The target was a DUF4258 domain-containing protein from Bacillota.

Target sequence, whose residues carry no prefix: MKVIVTVHARQRLHEERQRGIRVEDIIRAANQIPGSVPIATRFRGFMSLSGRTFDIVAKDIAQGRLVITVIGK

Starting antibody Fv, with heavy (H:) and light (L:) chains each numbered sequentially: VH: EVQLVQSGAEVKKPGESLKISCKGSGYLEFLTLDGWVRQMPGKGLEWMGIIDLFDNDTRYSPSFQGQVTISADKSITTAYLQWSSLKASDTAMYYCARLSLGEPGWYWGQGTLVTVSS VL: DIVMTQTPLSSPVTLGQPASISCRSSQSLQKIRRQGELSWLQQRPGQPPRLLIYDEYDPASGVPDRFSGSGAGTDFTLKISRVEAEDVGVYYCMQRWNMPYTFGGGTKVEIK

Here is the predicted structure of the unmutated complex.
Amino acid sequence: MKVIVTVHARQRLHEERQRGIRVEDIIRAANQIPGSVPIATRFRGFMSLSGRTFDIVAKDIAQGRLVITVIGK
Amino acid sequence: EVQLVQSGAEVKKPGESLKISCKGSGYLEFLTLDGWVRQMPGKGLEWMGIIDLFDNDTRYSPSFQGQVTISADKSITTAYLQWSSLKASDTAMYYCARLSLGEPGWYWGQGTLVTVSS
Amino acid sequence: DIVMTQTPLSSPVTLGQPASISCRSSQSLQKIRRQGELSWLQQRPGQPPRLLIYDEYDPASGVPDRFSGSGAGTDFTLKISRVEAEDVGVYYCMQRWNMPYTFGGGTKVEIK
């Protein structure tokens, strides 16, 4: 499915808390969410290729699945 | 620390309009959902609707669709609940509840008592 | 709409004894990565609701450890290990799995 990563979410990847998490990890996480996401929702427990655990906040819009932010763990 | 401060109690007559507010403080509000909850005297909690402060997407529970208007002004971190024509049956306590999607938790305002009587 | 059924409606409890409140949903609340779309609220007499437990079992900030949540799918439980006088009030479960969000009917906890 089409995944749109916001400027905000991309900027969060440069913070120390998100070290080891890349845009590709976020896109892969968004594609693992089954069904529709009609309301902004936090999805938990994804793993980056580097082994970092992270959550994303996502919402389905007309253009695709929007990733609003990322939260490293 | 997130704090939600609602506007003061209101005493109104049937047919009058009303707009009550819920002002938040603290962290980033654009990752929040603001909701309104009604509690009729002696009754439980009822979800009225929600607004996504990121894009102003607004969703109503079916029994409140067309009965109220939910809106927000995110430049002052404030959400609103509005009636165009109050009924006596609108007498209730109204709470705002705000969900932070970036930080865990639901936060509740202190409530706004609305009394509608002739 | 998802119906949330709470039992019991009233829970009179001897001070210092445990209390257990059940919440059952009309649909499963279990989906991949969306665990814990079930919250527990406390409303003390004359006060606004207060978050106790979010995401099924995570305590909110400042909540005493005598409160715990458990369950999954359709069956959820709030436990108070030793009821104190300050725990008197009405407890609600709330789901935000699907719109409209819904509350349970409430459980009144009181000291007998």
């Amino acid at each position: 499915m089409k995944v749109i990563v916001t400027v905000h979410a991309r900027q969060r990847l440069h913070e120390e808390r998100q070290r080891g998490i890349r845009v590709e990890d976020i896109i892969r996480a968004a594609n693992q969410i089954p069904g529709s996401v009609p309301i902004a929702t936090r999805f938990r427990g994804f793993m980056s290729l580097s082994g970092r655990t992270f959550d994303i906040v996502a919402k389905d819009i007309a253009q695709g699945r929007l990733v609003i932010t990322v939260i490293g763990k | 620390e997130v704090q939600l401060v609602q506007s003061g109690a209101e005493v109104k007559k049937p047919g009058e309009s009303l707009k009550i507010s819920c002002k938040g403080s603290g962290y980033l509000e654009f990752l929040t959902l603001d909701g309104w909850v009604r509690q009729m005297p002696g009754k439980g909690l009822e979800w009225m609707g929600i607004i996504d402060l990121f894009d102003n997407d607004t969703r109503y529970s079916p029994s409140f669709q067309g009965q109220v208007t939910i809106s927000a002004d995110k430049s002052i971190t404030t959400a609103y609940l509005q009636w165009s024509s109050l009924k006596a049956s609108d007498t209730a306590m109204y709470y705002c509840a705000r969900l932070s999607l970036g930080e865990p938790g639901w936060y509740w305002g202190q409530g706004t008592l609305v009394t509608v009587s002739s | 709409d998802i119906v949330m059924t709470q039992t019991p409606l009233s829970s009179p409890v001897t001070l210092g004894q445990p209390a257990s409140i059940s919440c059952r949903s009309s649909q499963s609340l279990q989906k991949i990565r969306r665990q814990g779309e079930l919250s527990w609220l406390q409303q003390r007499p004359g006060q606004p609701p207060r978050l106790l437990i979010y995401d099924e079992y995570d305590p909110a900030s400042g909540v005493p450890d005598r409160f715990s949540g458990s369950g999954a799918g359709t069956d959820f439980t709030l436990k108070i290990s030793r009821v104190e006088a300050e725990d008197v009030g009405v407890y609600y479960c709330m789901q935000r799995w699907n719109m409209p969000y819904t509350f349970g009917g409430g459980t009144k906890v009181e000291i007998k």

All structures and shifts in binding were computed by a model's assessment of each predicted interface, not measured.

With L:R33E, the binder likely ranked below the baseline, which was the starting design. In CDR-L1, L:R33 had lain against F43 and F46, hydrogen-bonded to Q32 and the backbone of G45, and paired its own backbone with that of R44. The mutant could not be placed reliably on the target. Glutamate is shorter than arginine and its side chain cannot donate those hydrogen bonds, which may explain the decline.

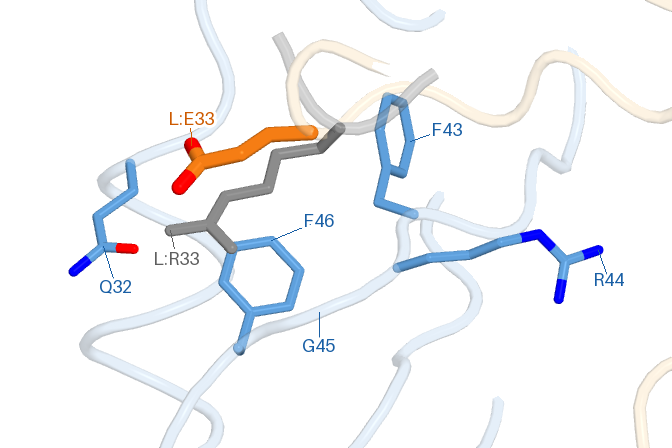
L:R33E beside Q32, F43, R44, G45 and F46, with the old side chain in gray, the new one in orange and target residues in blue. Dashes in these pictures mark polar contacts in a single prediction; only those that persist from model to model count as bonds in the text.

For H:F54D/H:S100N, the affinity prediction was a decline from the baseline. H:F54 in CDR-H2 had rested against the target's L66, whereas H:S100 in CDR-H3 had no lasting contact. No dependable bound structure emerged. Putting a charge beside a leucine was a plausible cost, but neither change was tested alone.

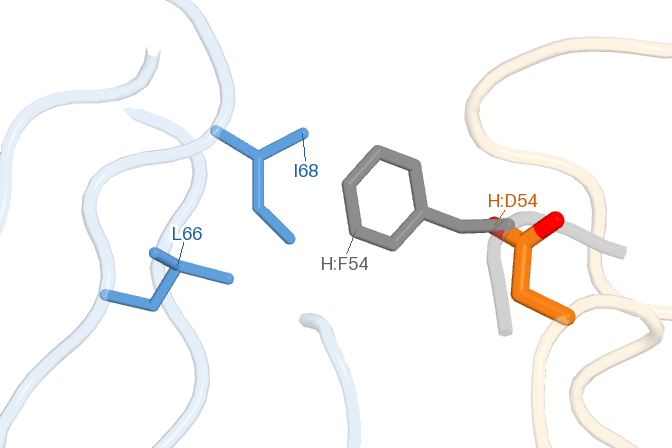
H:F54D with target residues L66 and I68.

Following L:R33W/L:E37N, predicted binding was essentially unaltered, and the baseline stayed. Tryptophan kept the backbone pairing with R44, covered Q32, F43, G45 and F46, and hydrogen-bonded to the Q32 backbone. Like arginine, it offers a flat surface and a hydrogen-bond donor, so it may have filled the same role. L:N37 lost a marginal contact with T41. Elsewhere, H:I50 met I39, while H:F54 left L66 and L:R34 left T41.

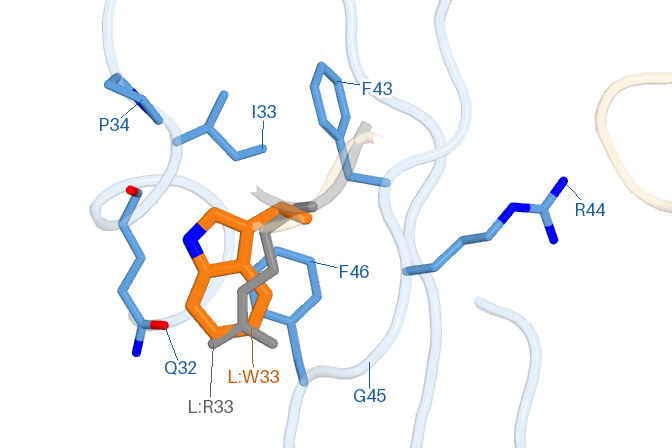
L:R33W among Q32, I33, P34 and the stretch from F43 to F46.

With H:F30S, the binder likely ranked alongside the baseline, and the change was not kept. Serine gave up the contact that this CDR-H1 phenylalanine had made with H8. L:R33 lost its bond to Q32 but settled against R44, and H:R59 gained packing with I39. The aromatic ring therefore seemed dispensable.

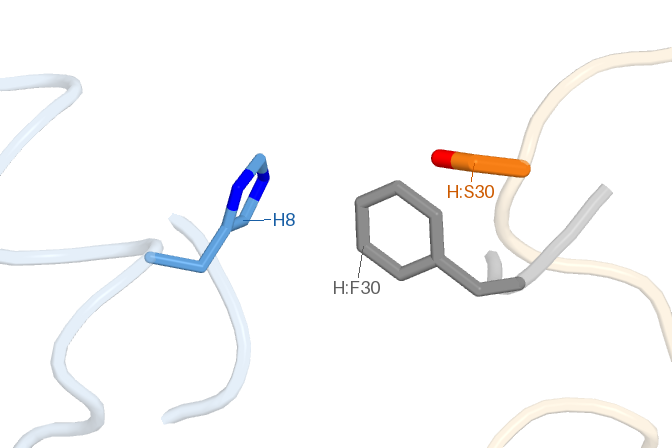
H:F30S next to the target's histidine H8.

The affinity forecast for H:F30P/L:Q35N was an improvement, and this mutant became the baseline. Proline also gave up the contact with H8. In CDR-L1, however, L:N35 hydrogen-bonded to R44 through both backbone and side chain, where the longer glutamine had found no stable partner. These bonds may have outweighed the loss of the L:R33 bond to Q32 and the L:R34 contact with F43, although proline could also have helped by stiffening its loop.

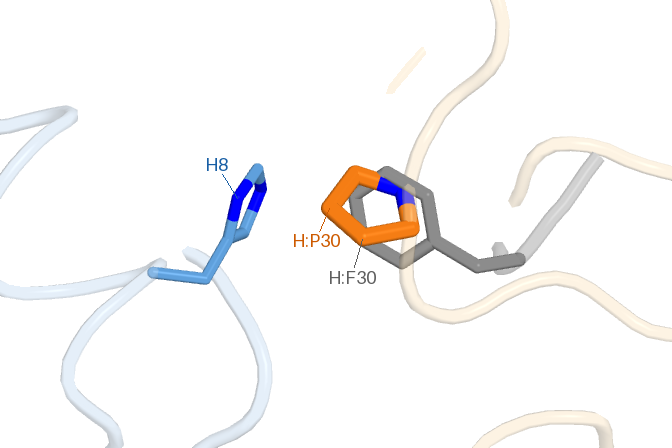
H:F30P shown with target residue H8.

Following L:R33L/L:G36M, modelled binding was reduced. Leucine touched I33 and F46 and preserved the backbone pairing with R44, but could not reproduce arginine's side-chain bonds to the R44 and G45 backbone. L:G36 had grazed R44, whereas methionine made no lasting contact, and neighbouring L:N35 lost its bonds to R44. New packing of H:L33 and H:I50 against I39 apparently did not make up for the thinner hydrogen-bond network.

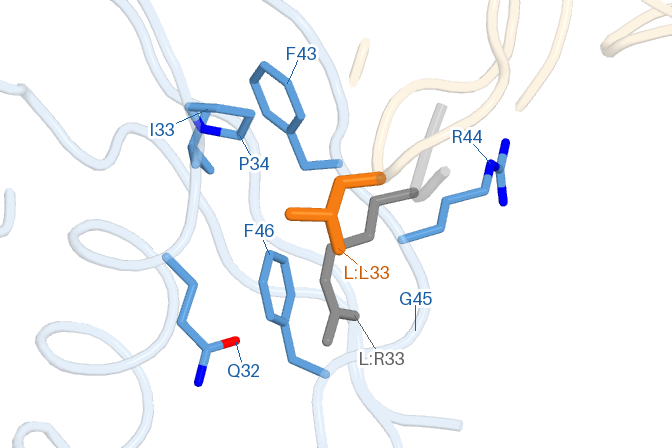
L:R33L with Q32, I33, P34, F43, R44, G45 and F46.

With H:Y27K/H:R59N, the binder likely fell below the baseline. Neither residue at H:27 engaged the target steadily. H:R59 in CDR-H2 had hydrogen-bonded to the P38 backbone and leaned on I39, but asparagine only brushed I39, suggesting that reach mattered here. L:N35 also lost a bond to R44, while L:R34 regained F43.

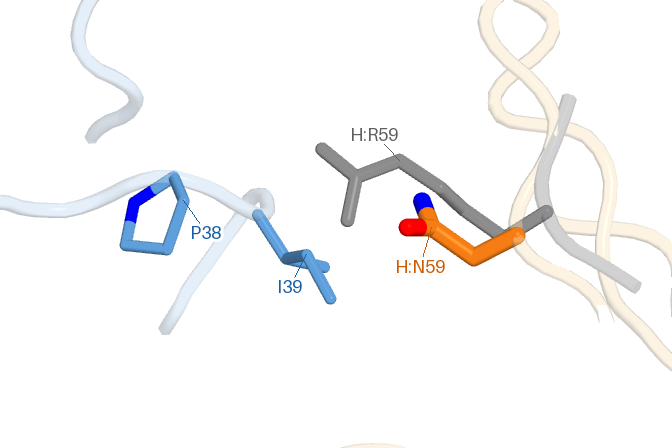
H:R59N beside P38 and I39.

For H:E29T/H:P30E, expected affinity showed no real departure from the baseline, so neither change was retained. Threonine removed a salt bridge between H:E29 and R12, and the new glutamate at H:30 only skimmed H8. L:R34 picked up contact with F43. The salt bridge was apparently either a modest contributor or readily compensated.

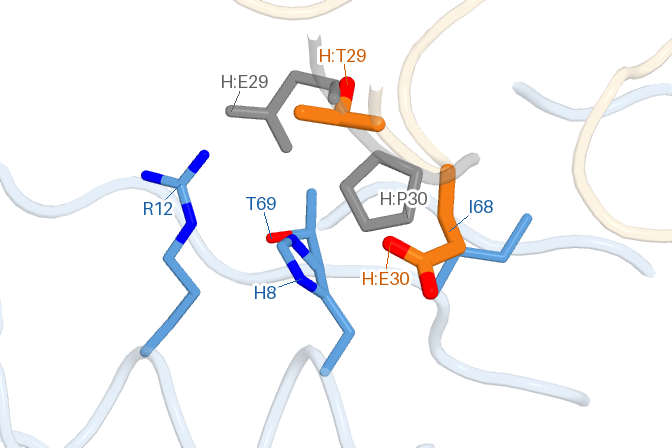
H:E29T/H:P30E with target residues H8, R12, I68 and T69.

Following H:P30N/H:D52E, computed binding was about the same, and the baseline stood. Asparagine at H:30, like proline, had no stable partner. In CDR-H2, the longer H:E52 kept the salt bridge to K59, packed against I39 and K59, and reached the A40 backbone with a hydrogen bond. H:I50 and L:R34 gained packing too, while L:N35 lost a bond to R44. Extra contacts did not automatically produce a better prediction.

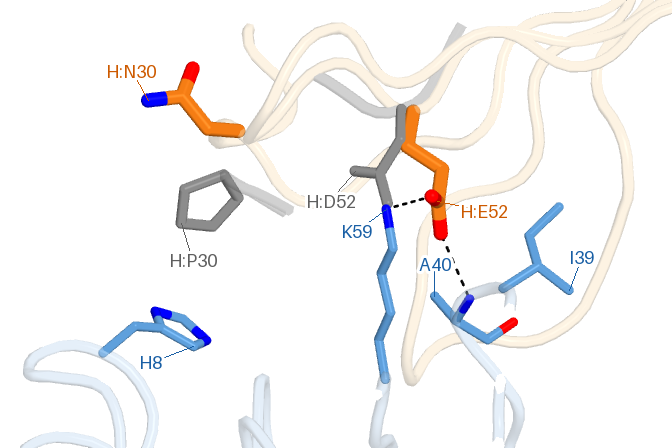
H:P30N/H:D52E with target residues H8, I39, A40 and K59.

With L:R34W, the binder likely ranked far below the baseline. This CDR-L1 arginine had rested on T41, and the mutant had no trustworthy placement on the target. That modest contact hardly explained so large a drop. The rigid indole may have fitted poorly where a flexible side chain had served, even though tryptophan had been tolerated one position earlier.

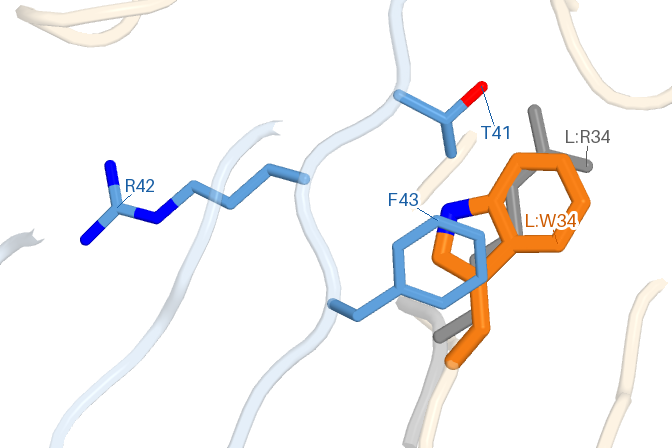
L:R34W beside T41, R42 and F43.

The affinity prediction for H:E29I/L:G36A was a decline. Isoleucine lost the salt bridge to R12, and nearby H:L31 left H8. Alanine lost glycine's faint contact with R44, while L:N35 exchanged its backbone bond to R44 for packing. Losing the same salt bridge had been tolerated earlier, and both replacements of L:G36 coincided with disturbed L:N35 bonding, so glycine may have supported the shape of this loop.

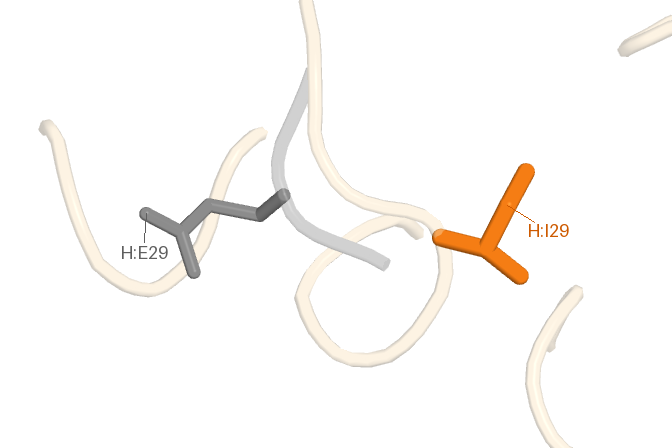
H:E29I with the old binder laid onto the new pose and no target residue near enough to draw.

Following H:G102Y/L:R33D, predicted binding was sharply reduced. H:G102 in CDR-H3 had just reached T69 and I71, while L:R33 had held the R44 and G45 backbone and lain against F46. The mutant's position was too uncertain to read contacts from. An acid at L:33 had already fared poorly alone, though the bulky tyrosine could have added its own penalty.

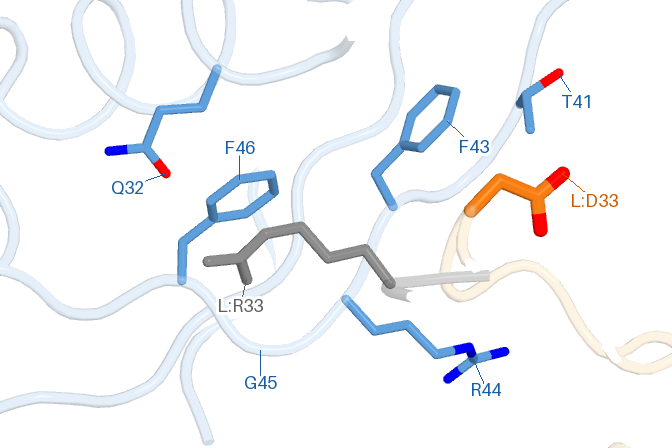
L:R33D laid onto the earlier design's pose, with Q32, T41, F43, R44, G45 and F46.

With H:D57W/L:E37V, the binder likely dropped far below the baseline. H:D57 in CDR-H2 had formed a salt bridge with K59, and L:E37 had lightly touched R42. No convincing complex was obtained. Both changes replaced acids near basic target residues with hydrophobic groups, but the effects of lost charge and added bulk could not be separated.

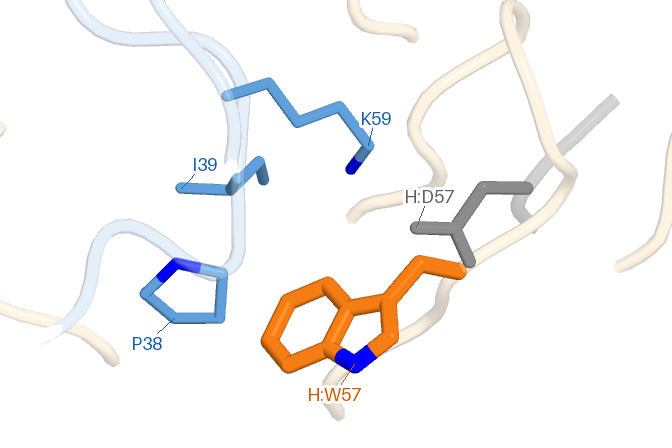
H:D57W near P38, I39 and K59.

For H:L31T/H:P104D, the affinity forecast was a large improvement, and both changes entered the baseline. In CDR-H1, leucine had contacted H8 and I68, whereas the smaller threonine nestled against V57, I68 and T69. In CDR-H3, aspartate replaced an unengaged proline and formed salt bridges with both R42 and R44, a natural charge match.

The backbones of H:L101 and H:G102 also bonded to R42, and L:R34 returned to F43. Against this, H:F54 left L66, and L:R33 and L:N35 lost some bonding to R44. Better seating of CDR-H3 along the arginine-bearing strand was a plausible explanation, but the credit belonged to the pair.

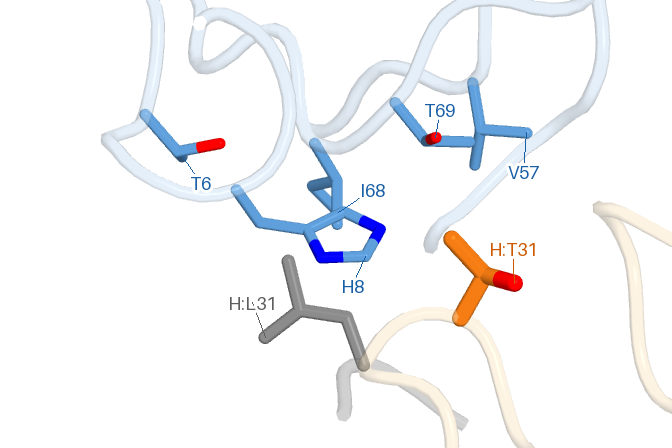
H:L31T among target residues T6, H8, V57, I68 and T69.

Following H:G102F/L:R33L, modelled binding weakened. Phenylalanine kept the backbone bond to R42 and added packing against R12 and I71. Leucine contacted I33, F43 and F46 and still paired with the R44 backbone, but the bonds to Q32 and G45 disappeared. L:R96 also came close to the similarly charged R44. Both mutants carrying L:R33L had now declined, hinting that hydrophobic contact alone was insufficient there.

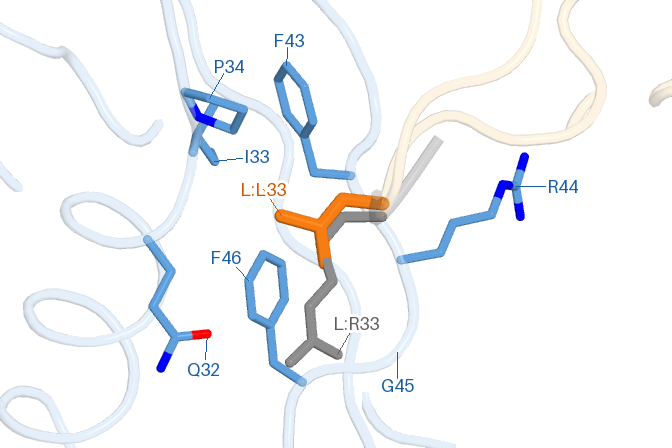
L:R33L against Q32, I33, P34 and residues F43 through F46.

With H:G102E, the binder likely ranked above the baseline, and the change was carried forward. Glutamate preserved the backbone bond to R42 while adding a salt bridge to R12, hydrogen bonds to H8 and T69, and packing against T69. Because it came alone, the gain could be assigned to this change. Its carboxylate appeared to satisfy a polar, basic patch that glycine could not reach, despite L:R96 again approaching R44.

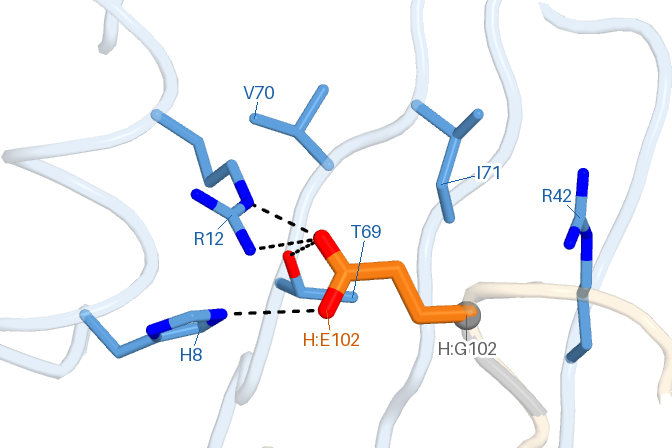
H:G102E with target residues H8, R12, R42, T69, V70 and I71.

Expected affinity for H:T31W/L:E37D showed a steep decline from the baseline. Tryptophan kept I68 but lay against T6 and H8 in place of V57 and T69, suggesting that it was too large for threonine's niche. The shorter acid at L:37 lost slight contacts with T41 and R42, and H:R59 came away from I39. Either change could have contributed.

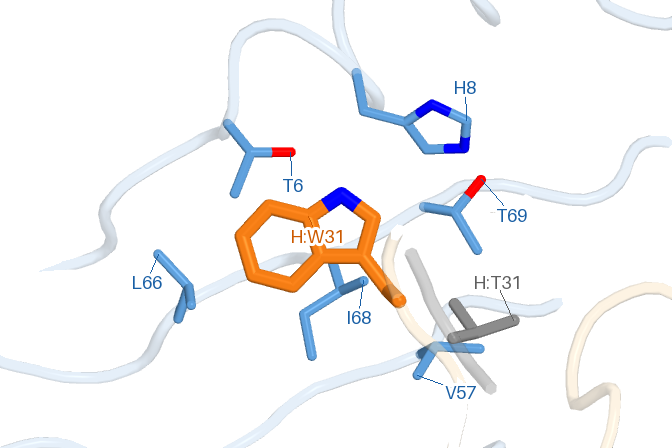
H:T31W among target residues T6, H8, V57, L66, I68 and T69.

Following H:D57V/L:K31P, predicted binding was enhanced, and the mutant became the baseline. Valine surrendered the packing and salt bridge with K59 and only grazed P38, while neither residue at L:31 in CDR-L1 held the target. Elsewhere, H:L101 gained packing with T41 and L:D55 with R44, and H:R59 left I39. The contacts did not clearly explain the gain. It did suggest that the earlier drop with H:D57W/L:E37V involved more than a lost salt bridge to K59.

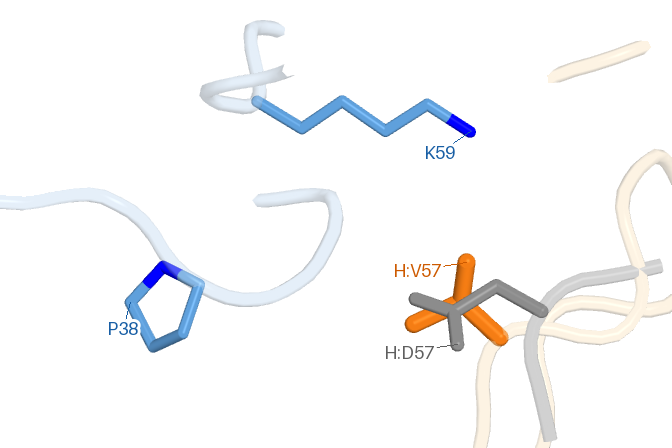
H:D57V beside P38 and K59.

The best design overall carried H:F30P/H:L31T/H:D57V/H:G102E/H:P104D and L:K31P/L:Q35N. It was predicted to bind far better than the starting design, with a confidently modelled interface.

Its sequence was: VH: EVQLVQSGAEVKKPGESLKISCKGSGYLEPTTLDGWVRQMPGKGLEWMGIIDLFDNVTRYSPSFQGQVTISADKSITTAYLQWSSLKASDTAMYYCARLSLEEDGWYWGQGTLVTVSS VL: DIVMTQTPLSSPVTLGQPASISCRSSQSLQPIRRNGELSWLQQRPGQPPRLLIYDEYDPASGVPDRFSGSGAGTDFTLKISRVEAEDVGVYYCMQRWNMPYTFGGGTKVEIK

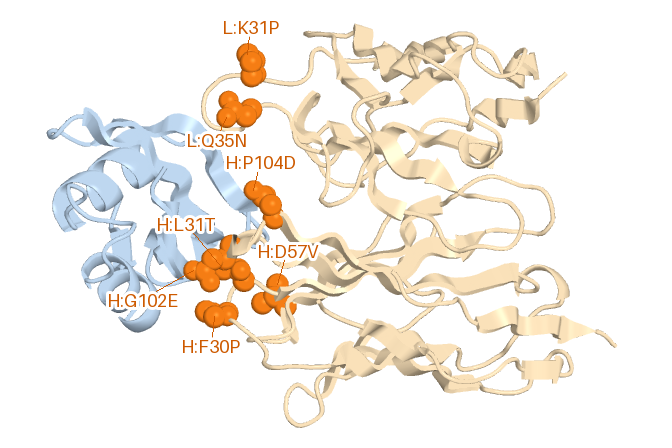
The whole final complex, with the target in pale blue, the binder in pale orange and side chains that differ from the start as orange spheres.

Taken together, the predictions favored a binder that met this target's basic residues with well-placed acids and hydrogen-bonded along the strand containing R42 and R44. CDR-H3 was central, with glutamate at H:102 reaching H8, R12 and T69, aspartate at H:104 bridging R42 and R44, and leucine at H:101 covering A40, T41 and V57. L:E37 and L:D55 supplied further salt bridges to R44. H:D52 and H:D55 paired with K59, where the additional acid at H:57 was dispensable.

Around those charges, the predictions favored a compact residue such as threonine at H:31 against V57, I68 and T69, while the hydrophobic H:L33 and L:M99 covered I39. L:33 appeared to need a large side chain able both to lie against F46 and to donate a hydrogen bond, as arginine and tryptophan did. H:30 was comparatively permissive. The clearest things to avoid were an acid at L:33 and tryptophan at L:34. Evidence from paired changes also argued, less directly, against leucine at L:33, tryptophan at H:31 or H:57, aspartate at H:54, shortening H:R59 and replacing L:G36.